The target is a thioredoxin family protein from Microbacteriaceae: MKLLFFASSFCEPCIQTRAVLDQASTLVPALTIAELDAVSHEAEAERAGIRSTPTVIVLDQDDAEVFRAEGVPTLNQVLVALAKAV

The binder starts as this nanobody: EVQLVESGGGLVQPGGSLRLSCAASGSISDFYAMAWYRQAPGKGRELVAGITSSDRIKYADSVKGRFTISRDNAKNTLYLQMNSLRPEDTAVYYCAFQTWSTGYRLSKDYWGQGTLVTVSS

Structure prediction before any mutation:
Amino acid sequence: MKLLFFASSFCEPCIQTRAVLDQASTLVPALTIAELDAVSHEAEAERAGIRSTPTVIVLDQDDAEVFRAEGVPTLNQVLVALAKAV
Amino acid sequence: EVQLVESGGGLVQPGGSLRLSCAASGSISDFYAMAWYRQAPGKGRELVAGITSSDRIKYADSVKGRFTISRDNAKNTLYLQMNSLRPEDTAVYYCAFQTWSTGYRLSKDYWGQGTLVTVSS
């Protein structure tokens, strides 16, 4: 299962989100996280329809989006989304 | 493990100046982004100023023209020159450094313990 984390520099909510995702990766060893700077990865951000940072996207095994959060998600929101992506 | 130590805070009158320093225990050339954040009592932590390894700089609107961020790679130190201080600048100021990673891992954030700046008559 994969998670895309779109972030930007100088973004305090992105720092909060990274802490949540670090906890999730500890609890779910099979989780693959790609952290993307929305400025330097503008093409990827545009294709994903990113409107703000942080944005967290969970993909299933077929790369279909099963969850998206704009803003700081809770750990429980992330874990539920990962369960859906199995 | 990188440690960050802030210094230079204190009590200053409105209109005064302070210079904050953030000394890193390792090379700051290894970090993608370095920034000052502040937190006033009862408020959330907010960006004050940031600088990237390529010298892109961002300021909060409330400090533009009054504050200047800079760094010295040889001394592994980040600076914040604060001029024309106002009572609303009163806060604990934190430096934060971010490594950048691509691919299958998260970036890491490092924080100092903070230095208090009080602007009062």

Numbering is sequential along each chain. The target's site spans a loop bearing Phe10, a helix carrying Ile15 and Arg18, and a strand from Ile33 to Asp37. All structures and binding outcomes here are computed rather than measured.

## Design 1

How do Met34→Arg, Ser101→Gly and Gly103→Tyr affect binding?

Prediction: Very unfavourably; binding suffers badly. Originally, binder Met34 grazes target Phe10, while positions 101 and 103 in the CDR3 loop brush the target's strand. The variant cannot be placed reliably, so its contacts are unknown.

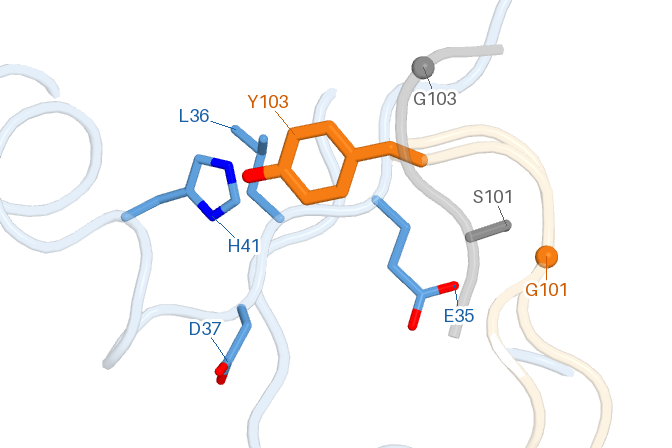
Gly103→Tyr and Ser101→Gly overlaid on the earlier pose, with old side chains gray, new ones orange, and target Glu35, Leu36 and His41 blue. Only one of the repeated predictions is pictured each time, with dashes for its possible hydrogen bonds; the text follows the consensus of the predictions, so the two can differ.

## Design 2

Does a variant with just Ser101→Gly and Gly103→Tyr bind better or worse than the start?

Prediction: Better; it becomes the running best. Gly101 still only brushes target Glu35, but Tyr103 rests against target Leu36 and hydrogen-bonds to His41 and Glu44. Binder Thr102 gains a backbone hydrogen bond with target Glu35. Tyrosine's reach plausibly helps, though the mutations are not tested separately. The comparison also isolates Met34→Arg as the damaging change in design 1.

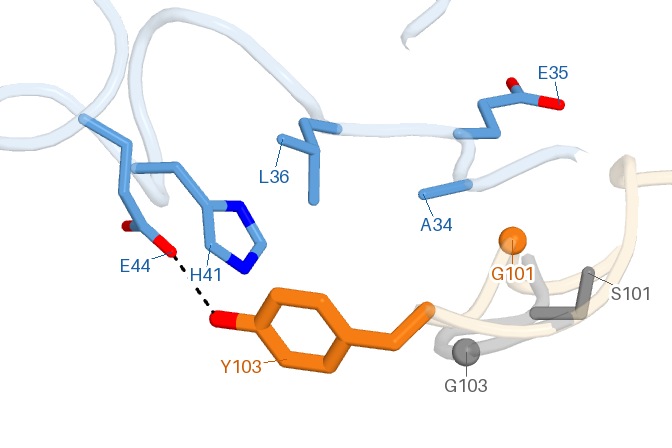
Gly103→Tyr and Ser101→Gly beside target Glu35, Leu36, His41 and Glu44.

## Design 3

Do Met34→Arg and Thr102→Ser leave affinity intact?

Prediction: No, affinity drops sharply. In the running best, Thr102 pairs its backbone with target Glu35; the variant has no dependable pose. Arg34 is again the suspect, perhaps because this position usually faces the nanobody's core, where charge is costly.

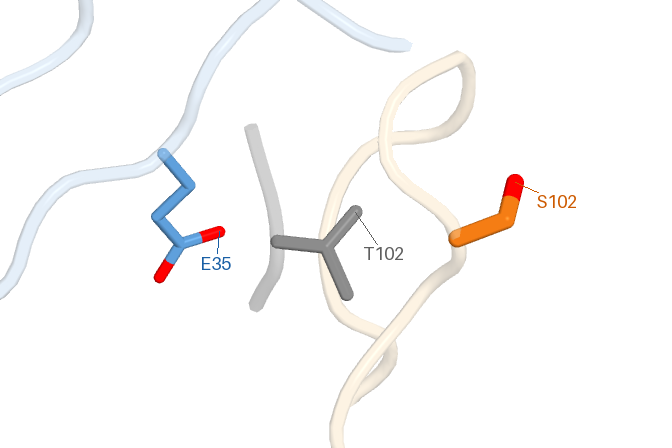
Thr102→Ser overlaid on the earlier pose, beside target Glu35.

## Design 4

Is Asp30→Ser with Ser107→Gly an upgrade?

Prediction: No, more of a sidegrade, and it is not kept. Binder position 30 has no lasting contact either way. Gly107 gives up serine's side-chain hydrogen bonds to target Arg18 and Glu35 but retains the backbone bond to Glu35. New contacts, including binder Tyr37 against target Glu12, may compensate.

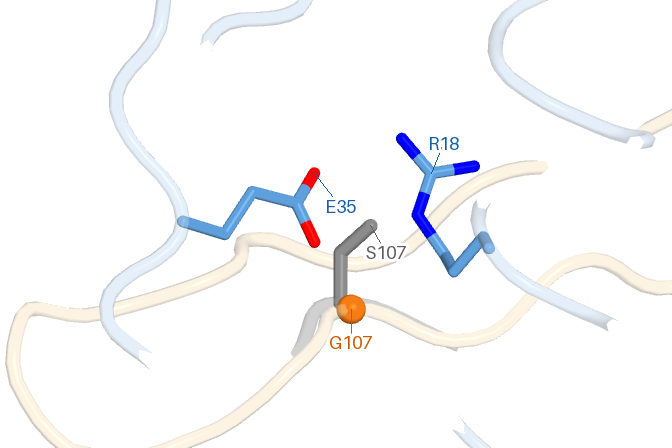
Ser107→Gly beside target Arg18 and Glu35.

## Design 5

Does Ile57→Thr do anything to binding at all?

Prediction: Yes, it weakens it greatly. Neither side chain at this CDR2 position steadily touches the target, so the contacts do not explain the loss.

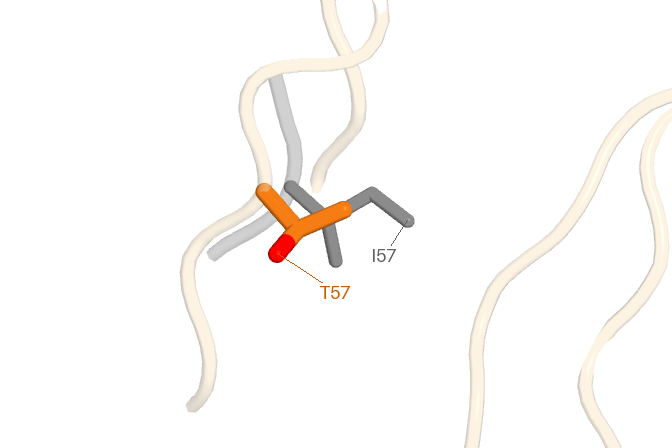
Ile57→Thr, with no target residue close enough to draw.

## Design 6

How do Tyr32→Phe, Thr102→Leu and Tyr104→Trp rate as a modification?

Prediction: Very harmful, most likely. Binder Tyr32 hydrogen-bonds to target Asp37, Thr102 pairs with the target's strand, and Tyr104 skims it. No trustworthy complex emerges after the change. Phenylalanine lacks tyrosine's hydroxyl, but the larger CDR3 residues could equally be responsible.

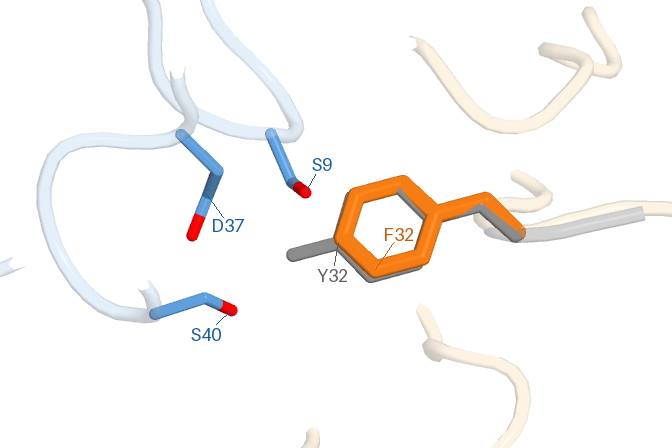
Tyr32→Phe beside target Ser9, Asp37 and Ser40.

## Design 7

What effect do Gly101→Ser, Tyr103→Asp and Tyr104→Phe have on binding?

Prediction: A strongly unfavourable one, leaving the pose uncertain. Binder positions 101 and 104 make only glancing contact beforehand. Aspartate at 103 removes the ring lying on target Leu36 and could bring negative charge near target Glu44, a plausible cause.

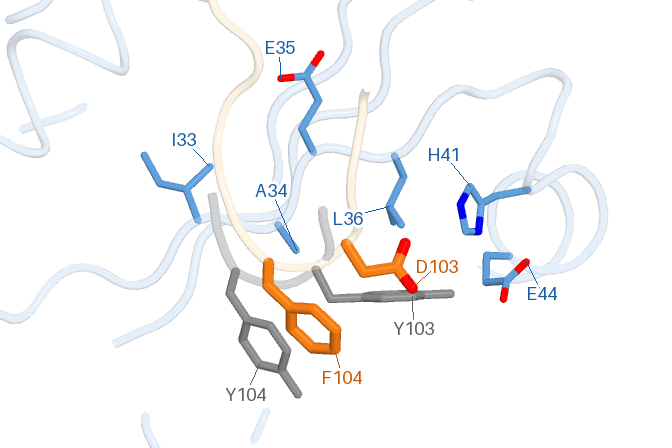
Tyr103→Asp and Tyr104→Phe beside target Ile33, Leu36, His41 and Glu44.

## Design 8

Would a variant with Met34→Arg and Ser107→Gly bind better or worse than the running best?

Prediction: Far worse, with no reliable placement. Losing Ser107's side-chain bonds to target Arg18 and Glu35 is tolerated in design 4, so suspicion again falls on Arg34.

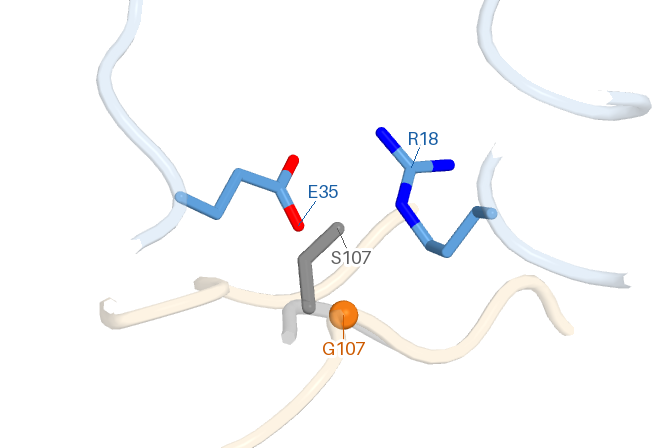
Ser107→Gly overlaid on the earlier pose, beside target Arg18 and Glu35.

## Design 9

Do Ser54→Asp, Trp100→Glu and Thr102→Ser leave affinity unchanged?

Prediction: No, affinity actually increases, and all three enter the running best. Binder positions 54 and 100 lack steady contacts before and after, and Ser102 preserves the backbone bond with target Glu35. Binder Tyr32 stops leaning on target Ser9. These contacts do not account for the gain, and no single mutation can be credited.

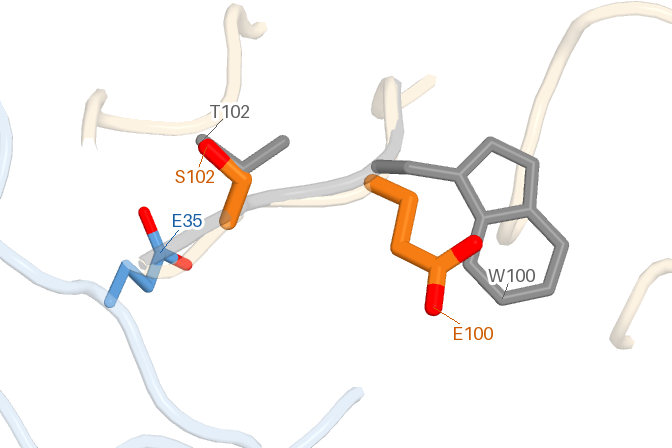
Thr102→Ser and Trp100→Glu, shown with target Glu35.

## Design 10

Are Gln98→Phe, Tyr103→Glu and Ser107→Gly an upgrade?

Prediction: No, a steep downgrade, without a credible pose. Binder Gln98 sits at the edge of target Arg18 and Glu35, where phenylalanine may fit poorly. Trading Tyr103's contact with target Leu36 for an acid may also hurt.

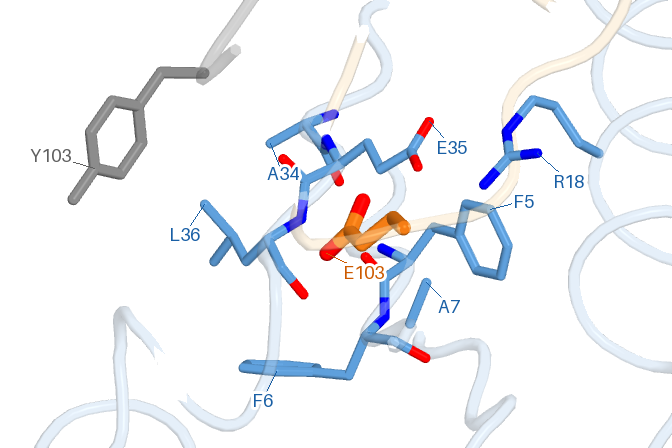
Tyr103→Glu overlaid on the earlier pose, with target Phe5, Arg18, Glu35 and Leu36.

## Design 11

Do Ser102→Tyr, Tyr103→Met and Tyr104→Val change binding at all?

Prediction: Yes, they weaken it severely. These binder residues line the target's strand from Ile33 to Leu36. Reshaping all three may disturb that fit, though the new complex is too uncertain to show how.

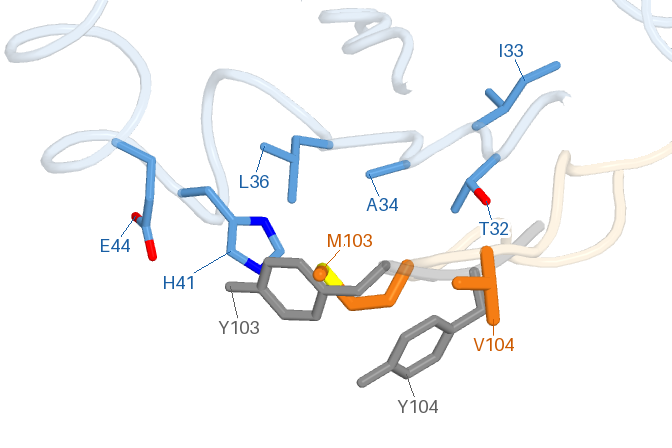
Tyr103→Met and Tyr104→Val beside target Ile33, Ala34, Leu36 and His41.

## Design 12

How should Gly50→Glu, Tyr103→Glu and Arg105→Lys be rated?

Prediction: Very harmful, most likely; no convincing pose remains. Binder Gly50 lies close to target Phe10, where glutamate could be crowded, and position 103 again loses its ring. Binder Arg105 bonds to target Ile33 through its backbone, which lysine could in principle preserve.

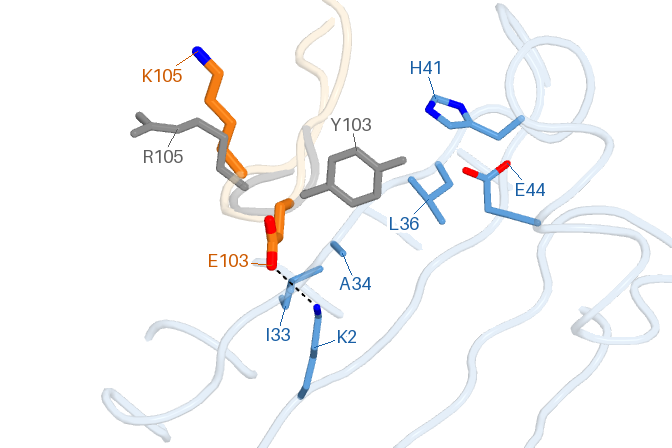
Tyr103→Glu and Arg105→Lys beside target Ile33, Leu36, His41 and Glu44.

## Design 13

How does Ala35→Tyr affect binding?

Prediction: Unfavourably; binding suffers. Like alanine, tyrosine touches target Phe10, and it adds a hydrogen bond to that residue's backbone. However, binder Ala33 loses its contact with Phe10, and binder Asp109 its contact with target Ile15. The extra bulk seems to cost more than the bond returns.

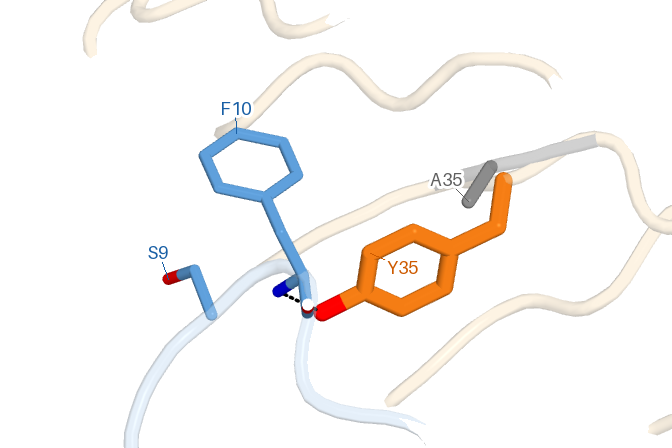
Ala35→Tyr beside target Ser9 and Phe10.

## Design 14

Does the Lys58→Thr variant bind better or worse than the running best?

Prediction: Neither, it is about the same, and lysine stays. Both side chains rest against target Phe10, suggesting that this contact does not need a positive charge.

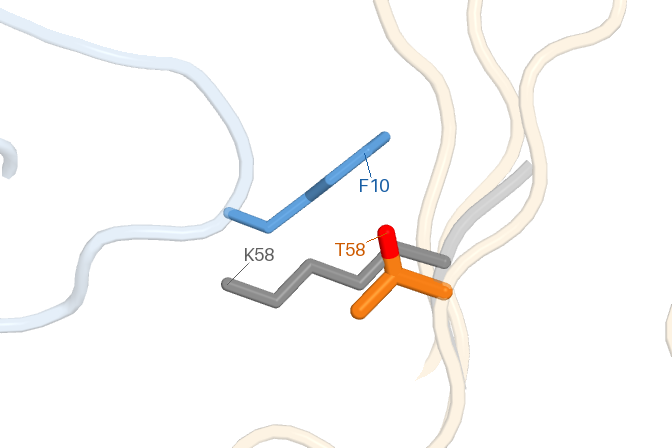
Lys58→Thr beside target Phe10.

## Design 15

Do Tyr32→Ile and Leu106→Gly leave affinity intact?

Prediction: No, affinity falls steeply, and the binder has no clear placement. Leu106 nestles among target Phe5, Arg18, Leu21, Asp22 and Ile33, a pocket glycine cannot fill. Isoleucine also lacks a hydroxyl where Tyr32 hydrogen-bonds to target Asp37 and Ser40. Either loss could matter.

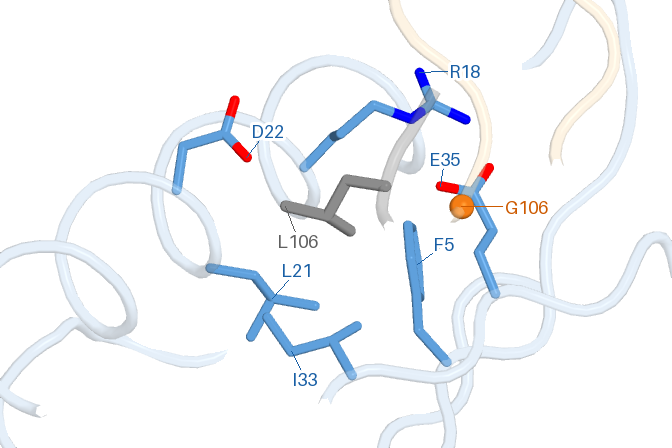
Leu106→Gly among target Phe5, Arg18, Leu21, Asp22 and Ile33.

## Design 16

Are Ile51→Val, Ser102→Lys and Arg105→Tyr an upgrade?

Prediction: No, a major downgrade. Binder position 51 still grazes target Phe10, and Tyr105 keeps the backbone bond with target Ile33. Lys102, however, loses the backbone bond with target Glu35, so weakened strand pairing is a reasonable inference.

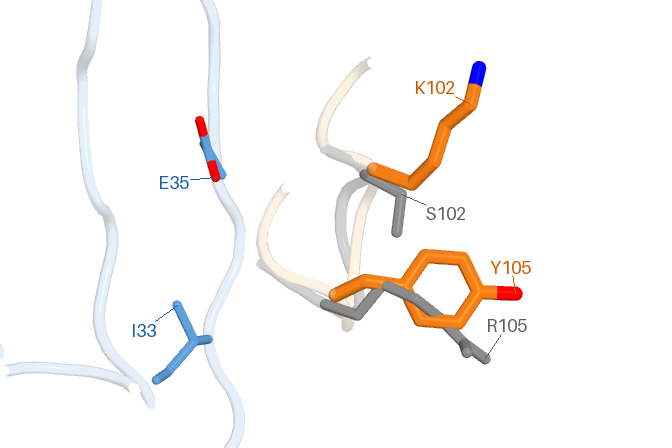
Ser102→Lys and Arg105→Tyr beside target Ile33 and Glu35.

## Design 17

Does Ser107→Gly alone do anything to binding?

Prediction: Yes, it strengthens it, and the mutation is kept. Serine's side-chain contacts with target Arg18 and Glu35 disappear, while the backbone bond to Glu35 persists. Binder Gln98 now meets target Arg18, and binder Tyr37 meets target Glu12. Glycine may let the surfaces settle together, but the benefit seems to depend on context: design 4, on an earlier running best and with Asp30→Ser, is neutral.

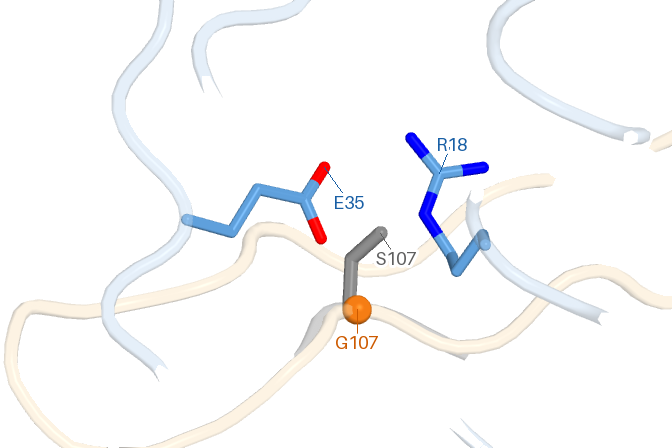
Ser107→Gly beside target Arg18 and Glu35.

## What the target wants

Design 17 is the overall best, with a confidently modelled interface and far better predicted binding than the start. It carries Ser54→Asp, Trp100→Glu, Ser101→Gly, Thr102→Ser, Gly103→Tyr and Ser107→Gly.

Final sequence: EVQLVESGGGLVQPGGSLRLSCAASGSISDFYAMAWYRQAPGKGRELVAGITSDDRIKYADSVKGRFTISRDNAKNTLYLQMNSLRPEDTAVYYCAFQTEGSYYRLGKDYWGQGTLVTVSS

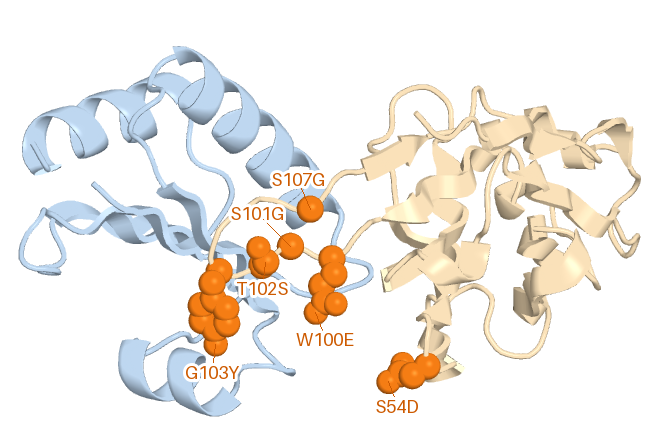
The final complex, with the target pale blue, the binder pale orange, and side chains that differ from the start as orange spheres.

The predictions favour a CDR3 whose backbone bonds to target Ile33 and Glu35 through positions 102, 105 and 107, with small residues at 102 and 107. They favour tyrosine at 103, offering a ring and a hydroxyl to target Leu36, His41 and Glu44. In the best model, hydrophobic binder Leu106 fills the pocket between helix and strand, acidic binder Asp109 forms a salt bridge with target Arg18, and binder Tyr32 hydrogen-bonds to target Asp37, though none is tested alone.

Target Phe10 is cradled by binder Ala33, Ala35, Leu47, Thr52 and Lys58, with threonine also tolerated at 58. Aromatic binder Tyr37 and Trp111 cover target Ile15.

In the binder, the predictions argue against arginine at 34, tyrosine's bulk at 35 and threonine at 57. Less certainly, since the mutations come in groups, they also disfavour large residues at 102, acids at 103 and removing the side chain at 106.